The target is an HTH araC/xylS-type domain-containing protein from Prevotellaceae.

Target sequence: MELTENIIICNASTFPHWLTEPFYSDYVGIVVCHQGTFHFCVDGTSYTTKADETVFLSKGIMLQVTESSSDLQFTLLFYHSENIRPMLGNTVVTMRLYATIYPKACHIIHTGFENMLASYARMLQALEQQEDTSPYSAYEEKLLLLAVTYRLCSIFSMSYKVAGKDMARKIEIFESLLKLIEDNYMRERSVAFYADQLCLTPKYLSVMVKSLCGNTVQQLLFKAIIRRSIFLMKNTNMSIQQISYELNFPNASTFGTFFKKHTGLSPKHYRMATE

Starting minibinder sequence: MRTPKQAIMKLFNLVQVLFQFYKSSPRIDDDALRRALELLRDYIEFLVERHPDDSDDFEEILEKLEKAMADDDDLRYNFEEFYNAVRSFYDRFF

Predicted complex (target, then binder):
């Protein structure tokens, strides 16, 4: 399933069929559960959410809804943050949001803002239904997405306020790691490289990263490679062999084994399934 | 076309969310706030164009925003004053 919309909003009455099949999501994802239960898999791990919980889904995940109760009421908002990135800045808050949300595939928490988040999604949906291409609608859309994103930043920023100075320092190091990975993952795939750049031992870095997000540094690198693989499959005419070479794999077979291990589908099967 | 009352209500809700975020997040940098205010300025400029019968009211809000943005040294304080002005404007209609 290839998703091309900038924003996707749905609820129980508009439940999209494609959510019942595994698909790769490159969206920031928010699901507010108002009633009932919602069962889903993220990167092979099963989750259940219930009333008064909010699900935050990282970019770069394999997602599948597996089961839902007959009384389920929810609001789902998926969006691309690219258009509002300049208003997010290049600062600690934006990097802390990505450091907190991105490494963990799924967060399920009670935020206290469930009704507010659902209200923003309703406003965004109303704008899309107008089919108005004027600058007026575009500015409203960006401001509403910014409001949603700022609320997420606030929620996750508040989660770390009680951690004290040591945790704040670890989050800063983790943010630097994510930037280093973004800048270097195609050429540098050893944990030792990243630890050296941060002036840390590989063991300390690995332990710290695992404690913050539940993933190893290597897993974070693999996620970056998978996201780039899928980008190339969607946005170019490159063969699987050409993608393998571009991503510095020894051959297409090695790339195929890697991709299937981390996505559940061979590259060929994945590309065909998303057409 | 939106009514002036609907436009004012939406403007206040957007400004309130932005203000609440920046009030609770003292470490976010002023560059991000300024870029958000620039987007808000563009939105209000279109409200002035789209509501000619109420353009004086939206122009007043626009002038207060531009004044708040003009002083880089006190951007957060000036944003709070702008928020209070928008709230007072909203209260006149509701």

Every structure and binding effect described here, however plausible, is computed and has not been measured.

Could you tell me whether Q20I improves this binder's affinity for the target? No, predicted affinity drops sharply. Q20, in the binder's first helix, has no consistent contact with the target, yet with isoleucine there the binder cannot be placed reliably. The contacts do not explain the loss, and the starting design stays.

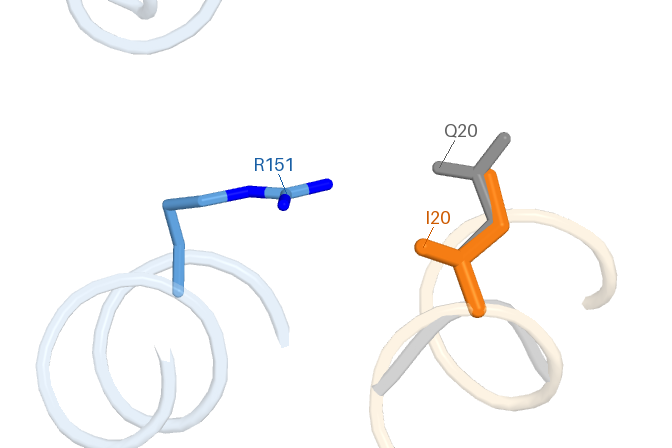
Q20I overlaid on the earlier pose near target R151, with the old side chain gray, the new one orange and target residues blue. Each close-up shows one of several predicted models, with close polar atoms joined by dashes; the description keeps to bonds found in a majority of the models.

Is the L39M candidate likely to gain or lose affinity? It is predicted to lose affinity. L39, in the binder's second helix, rests against target M87, Y139, K142 and L143, whereas the methionine version finds no dependable binding position. Methionine is also hydrophobic, but longer and more flexible, so the site may prefer leucine's compact shape. L39 is kept.

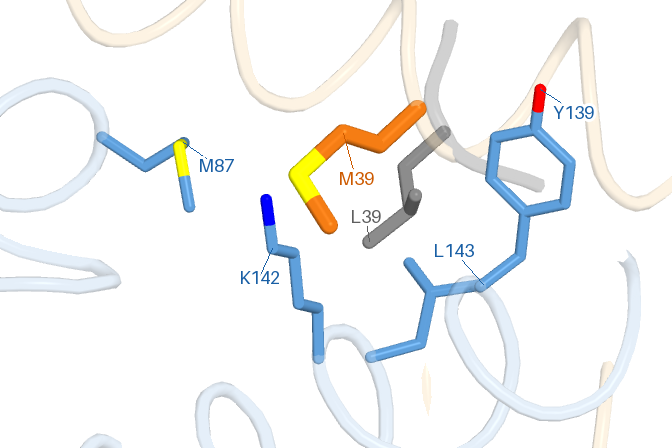
L39M among target M87, Y139, K142 and L143.

True or false: does Y43F weaken binding? True, predicted binding becomes much weaker. In the second helix, binder Y43 lies against target Y139, E140 and L143 and forms a hydrogen bond with E140. Phenylalanine keeps the ring and lacks only the hydroxyl, yet the modelled complex becomes uncertain. That suggests the bond to E140 matters a great deal, and the tyrosine stays.

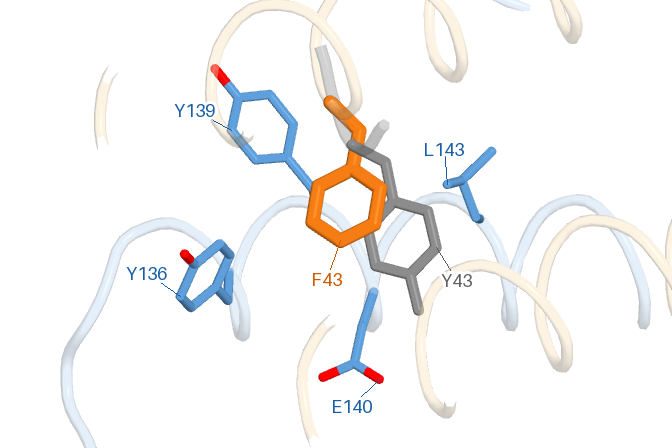
Y43F with target Y136, Y139, E140 and L143.

If R2Y goes into the binder, is the complex more or less stable? It is predicted to be about equally stable. R2, in the binder's opening loop, touches target Y136 and forms a salt bridge with E140. Tyrosine touches both and hydrogen bonds to E140, while the backbone of binder R27 gains a hydrogen bond to target N90. The new contacts may simply offset the lost salt bridge, and the mutation is not adopted.

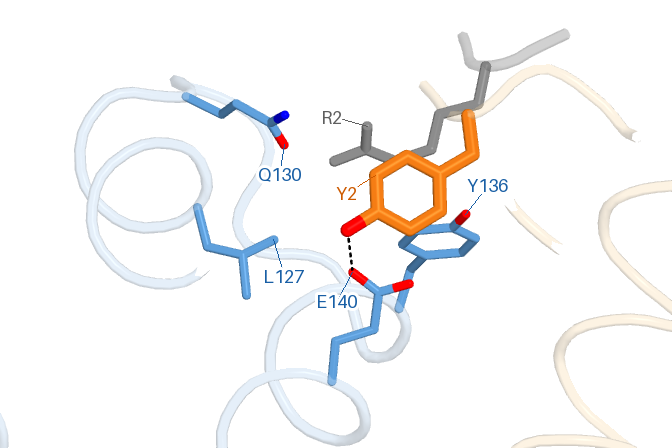
R2Y with target L127, Q130, Y136 and E140.

I'm curious what you think: does L39I hold the target more firmly than the best design so far? No, the predicted hold is less firm. Leucine's fit against target M87, Y139, K142 and L143 gives way to an arrangement too uncertain to interpret. Isoleucine is the same size but branches closer to the backbone, so shape again seems to count alongside hydrophobicity. Leucine remains.

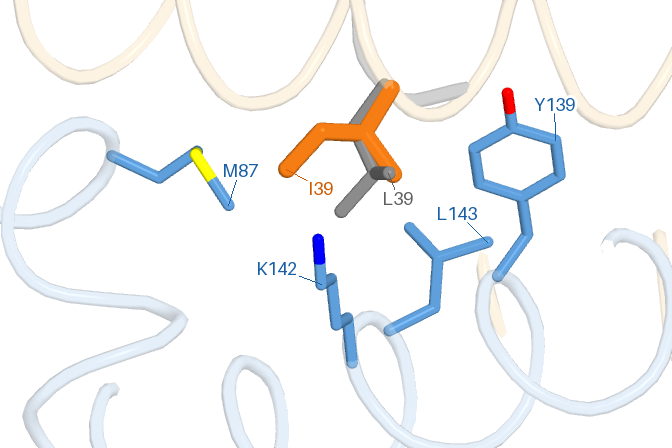
L39I overlaid on the earlier pose, with target M87, Y139, K142 and L143.

Does A7V help or hurt? Neither, according to the prediction. A7, in the binder's first helix, makes no lasting contact with the target, and valine only grazes target Y136. So light a touch probably buries too little surface to matter, and alanine is retained.

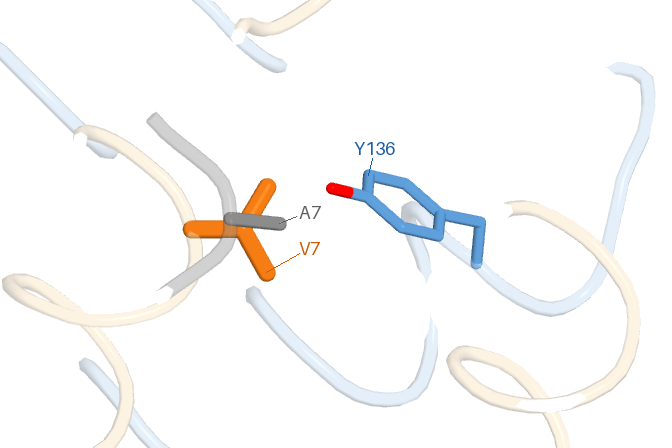
A7V beside target Y136.

Can you tell me whether L47K improves affinity? No, computed affinity falls a long way. L47, in the binder's second helix, leans on target Y136, but the lysine candidate has no trustworthy bound structure. A plausible reason is that a flexible, charged side chain is costly to shield from water and covers the aromatic ring less well. The mutation is dropped.

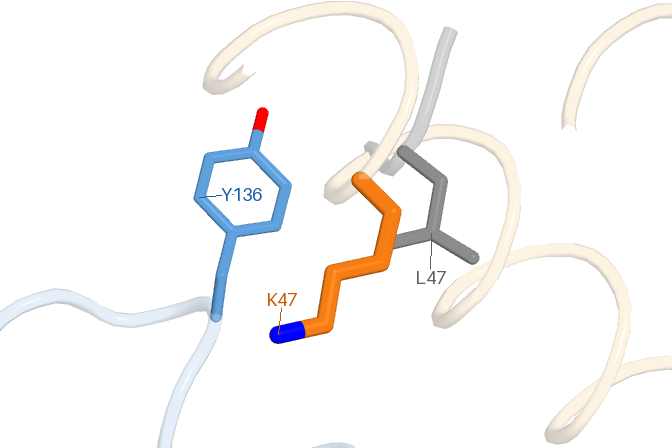
L47K beside target Y136.

Would you expect the A7M candidate to gain or lose affinity? Likely neither, as predicted affinity holds. Methionine reaches much farther than alanine, which has no regular target partner, yet it merely brushes target Y136, as valine does. Extra hydrophobic bulk here seems to buy little, so the starting design is still the best design so far.

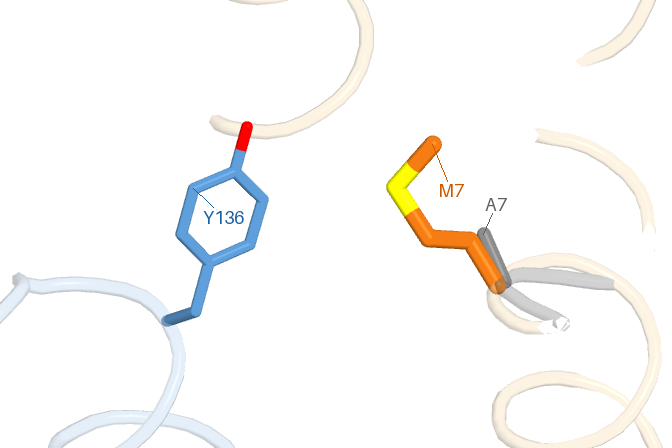
A7M near target Y136, with the old binder overlaid on the new pose.

True or false: does Y43R make this a weaker binder? True, it is predicted to be far weaker. Arginine could in principle pair with target E140, the hydrogen bond partner of binder Y43, but no convincing complex emerges. Positive charge apparently cannot replace a ring that also fits against target Y139 and L143. Y43 is kept.

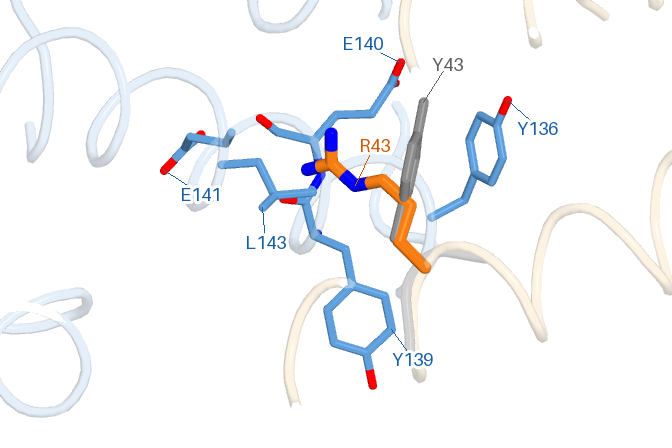
Y43R overlaid on the earlier pose, with target Y136, Y139, E140, E141 and L143.

With Y43L in the binder, would the complex be more or less stable? Much less stable, by prediction, and its geometry is left unresolved. Leucine is hydrophobic, but offers neither the ring that meets target Y139 and L143 nor the hydroxyl that bonds to E140. Taken with phenylalanine and arginine, it suggests that this position needs ring and hydroxyl together. Tyrosine stays again.

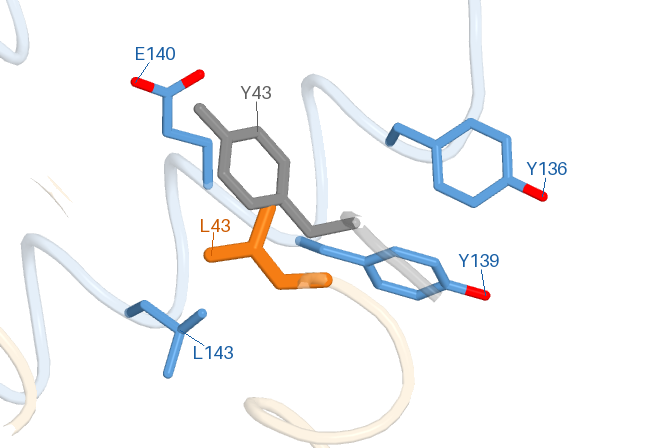
Y43L with target Y136, Y139, E140 and L143.

I'd appreciate your view: does D29K leave the target bound more firmly? No, far less firmly in the prediction. D29, in the loop between the binder's first and second helices, only skims target N90, and with lysine the binder has no well-defined placement. Reversing the charge might disturb the loop or the start of the next helix, but that faint contact does not explain so large a loss. D29 remains.

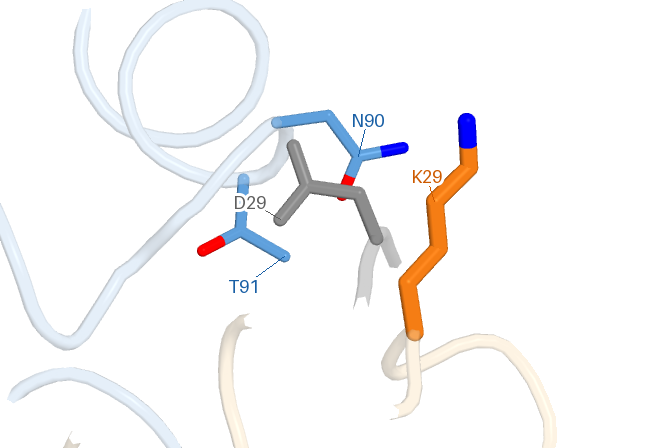
D29K near target N90 and T91.

Does L18I help or hurt? It helps predicted binding. In the first helix, binder L18 contacts target L146 and Y150, while isoleucine keeps only Y150. Elsewhere, hydrogen bonds appear from binder R2 to target Y136 and from binder Y22 to the backbone of target M87. The altered branching may let the helix settle in a way that serves other residues better. This candidate becomes the best design so far.

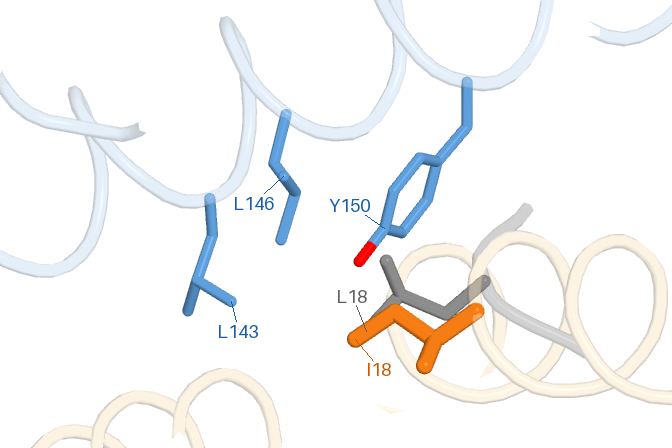
L18I with target L143, L146 and Y150.

Would you tell me whether adding L39F improves affinity? No, modelled affinity drops steeply. Phenylalanine meets the same target residues as leucine: M87, Y139, K142 and L143. Binder H51 gains a hydrogen bond to target Y136, but binder R2 loses its own bond to that residue, binder Y43 loses touch with it, and the salt bridge from binder K10 to target E140 breaks. The larger ring may shift the whole interface, consistent with a site that favors leucine's shape. Only L18I goes forward.

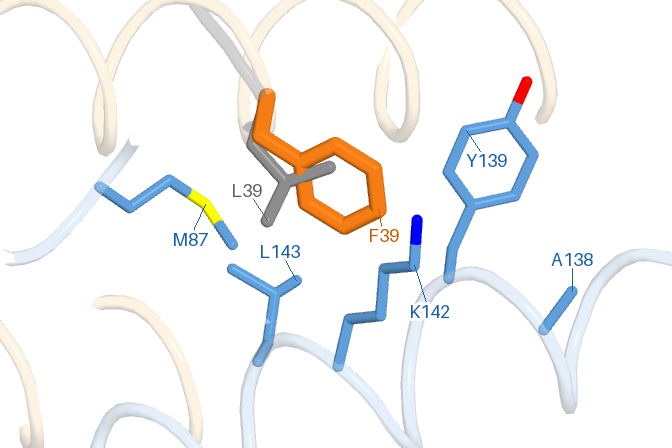
L39F with target M87, A138, Y139, K142 and L143, the old binder overlaid on the new pose.

How do you assess F21M: a likely gain or loss of affinity? A large loss is predicted. F21, in the binder's first helix, presses against target Y150 and C153, and the methionine candidate cannot be positioned with any certainty. A flexible chain probably fails to reproduce the broad, rigid face of the ring. F21 is retained.

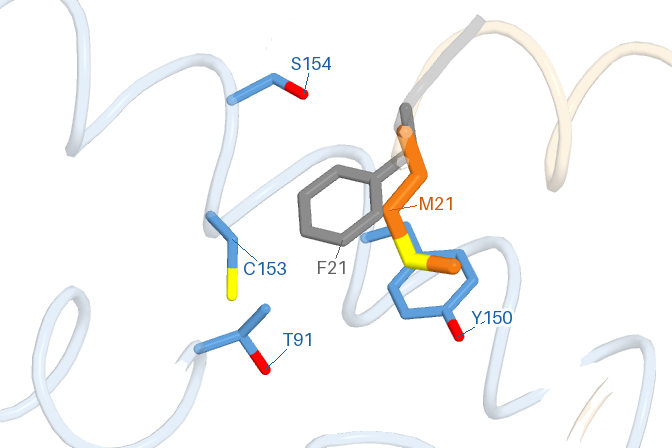
F21M overlaid on the earlier pose, with target T91, Y150, C153 and S154.

True or false: does F21Q weaken the hold on the target? True, computed binding is much weaker. A polar amide replaces the ring that lies against target Y150 and C153, and no reliable bound arrangement results. Since hydrophobic methionine also fares badly, the missing ring is a likelier common cause than polarity alone. The best design so far is unchanged.

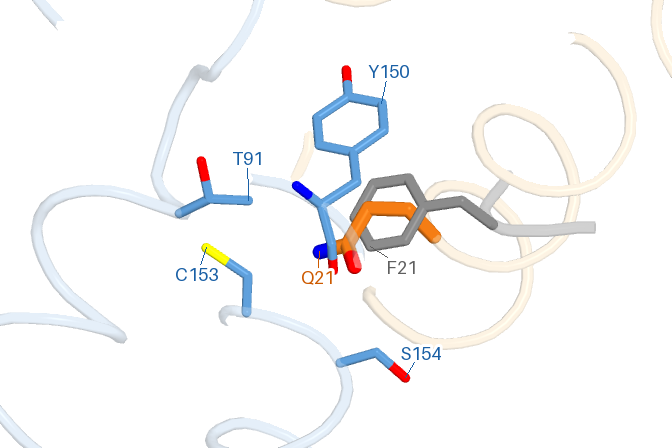
F21Q with target T91, Y150, C153 and S154.

If F46Q goes in, does the complex become more or less stable? It is predicted to become more stable. At this position in the binder's second helix, glutamine contacts target P135, Y136 and Y139 just as phenylalanine does. One turn along, binder R50 gains a salt bridge with target D132 and contact with Y136, although binder R35 loses contact with target M87. The slimmer, polar side chain may give R50 room to approach. F46Q is carried forward with L18I.

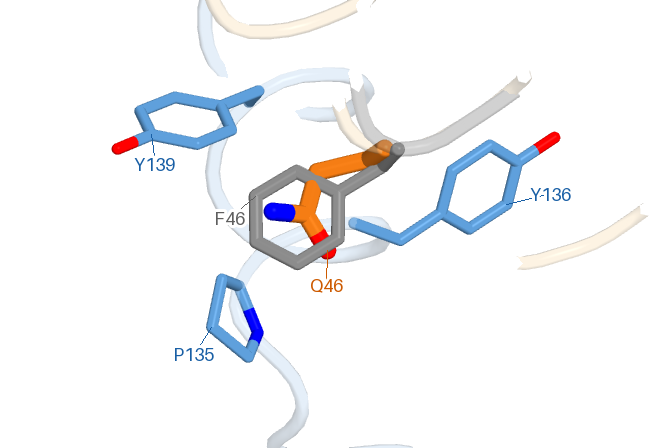
F46Q with target P135, Y136 and Y139.

I'm curious whether you can call K10L: is the target bound more firmly than by the best design so far? Yes, more firmly, as modelled. K10, in the binder's first helix, lies against target E140 and forms a salt bridge with it, whereas leucine rests on target M123. Elsewhere, binder R27 gains a salt bridge with target E172, and binder R35 and L40 pick up target M87 and L143, respectively. Binder V17, L39 and L47 lose their respective contacts with target Y150, M87 and Y136. Hydrophobic contact with M123 may be worth more than the old charge pair, though the wider rearrangement could also contribute. K10L is kept.

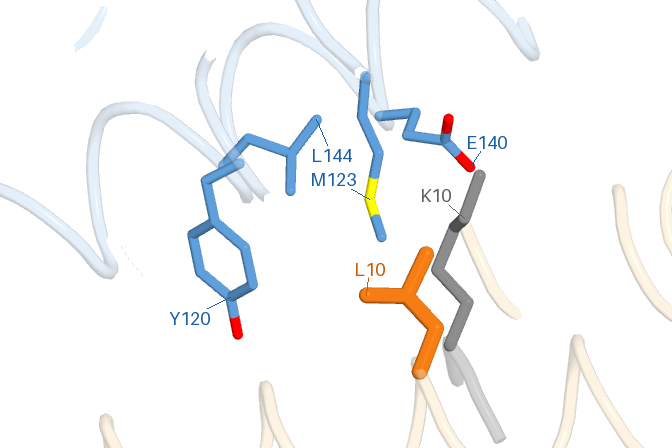
K10L with target Y120, M123, E140 and L144.

The best design overall is K10L+L18I+F46Q, which has a confidently modelled interface and is predicted to bind far better than the starting design.

Final sequence: MRTPKQAIMLLFNLVQVIFQFYKSSPRIDDDALRRALELLRDYIEQLVERHPDDSDDFEEILEKLEKAMADDDDLRYNFEEFYNAVRSFYDRFF

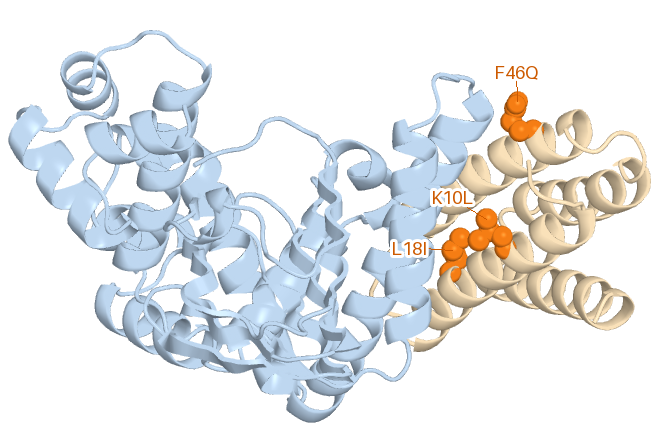
The whole final complex, with the target pale blue, the binder pale orange and the side chains of K10L+L18I+F46Q as orange spheres.

What, then, does this target want from a binder? The predictions favor a pair of helices covering a largely hydrophobic, tyrosine-rich surface. In the binder's second helix, they favor tyrosine at 43, with its ring against target Y139 and L143 and its hydroxyl available to E140, and leucine at 39, beside target Y139, K142 and L143. At 46, glutamine does better than phenylalanine against target P135, Y136 and Y139. In the first helix, they favor phenylalanine at 21 against target Y150 and C153, isoleucine at 18 against Y150, and leucine at 10 against M123. Polar links surround this core, including salt bridges from binder R2 and R27 to target E140 and E172.

The predictions argue against removing the hydroxyl or ring at binder position 43, reshaping the leucine at 39, giving up the ring at 21, or placing lysine at 47. Larger hydrophobic residues at 7 and tyrosine at 2 bring no clear benefit. They also favor keeping binder Q20 and D29, a reminder that a residue with little target contact is not necessarily free to change.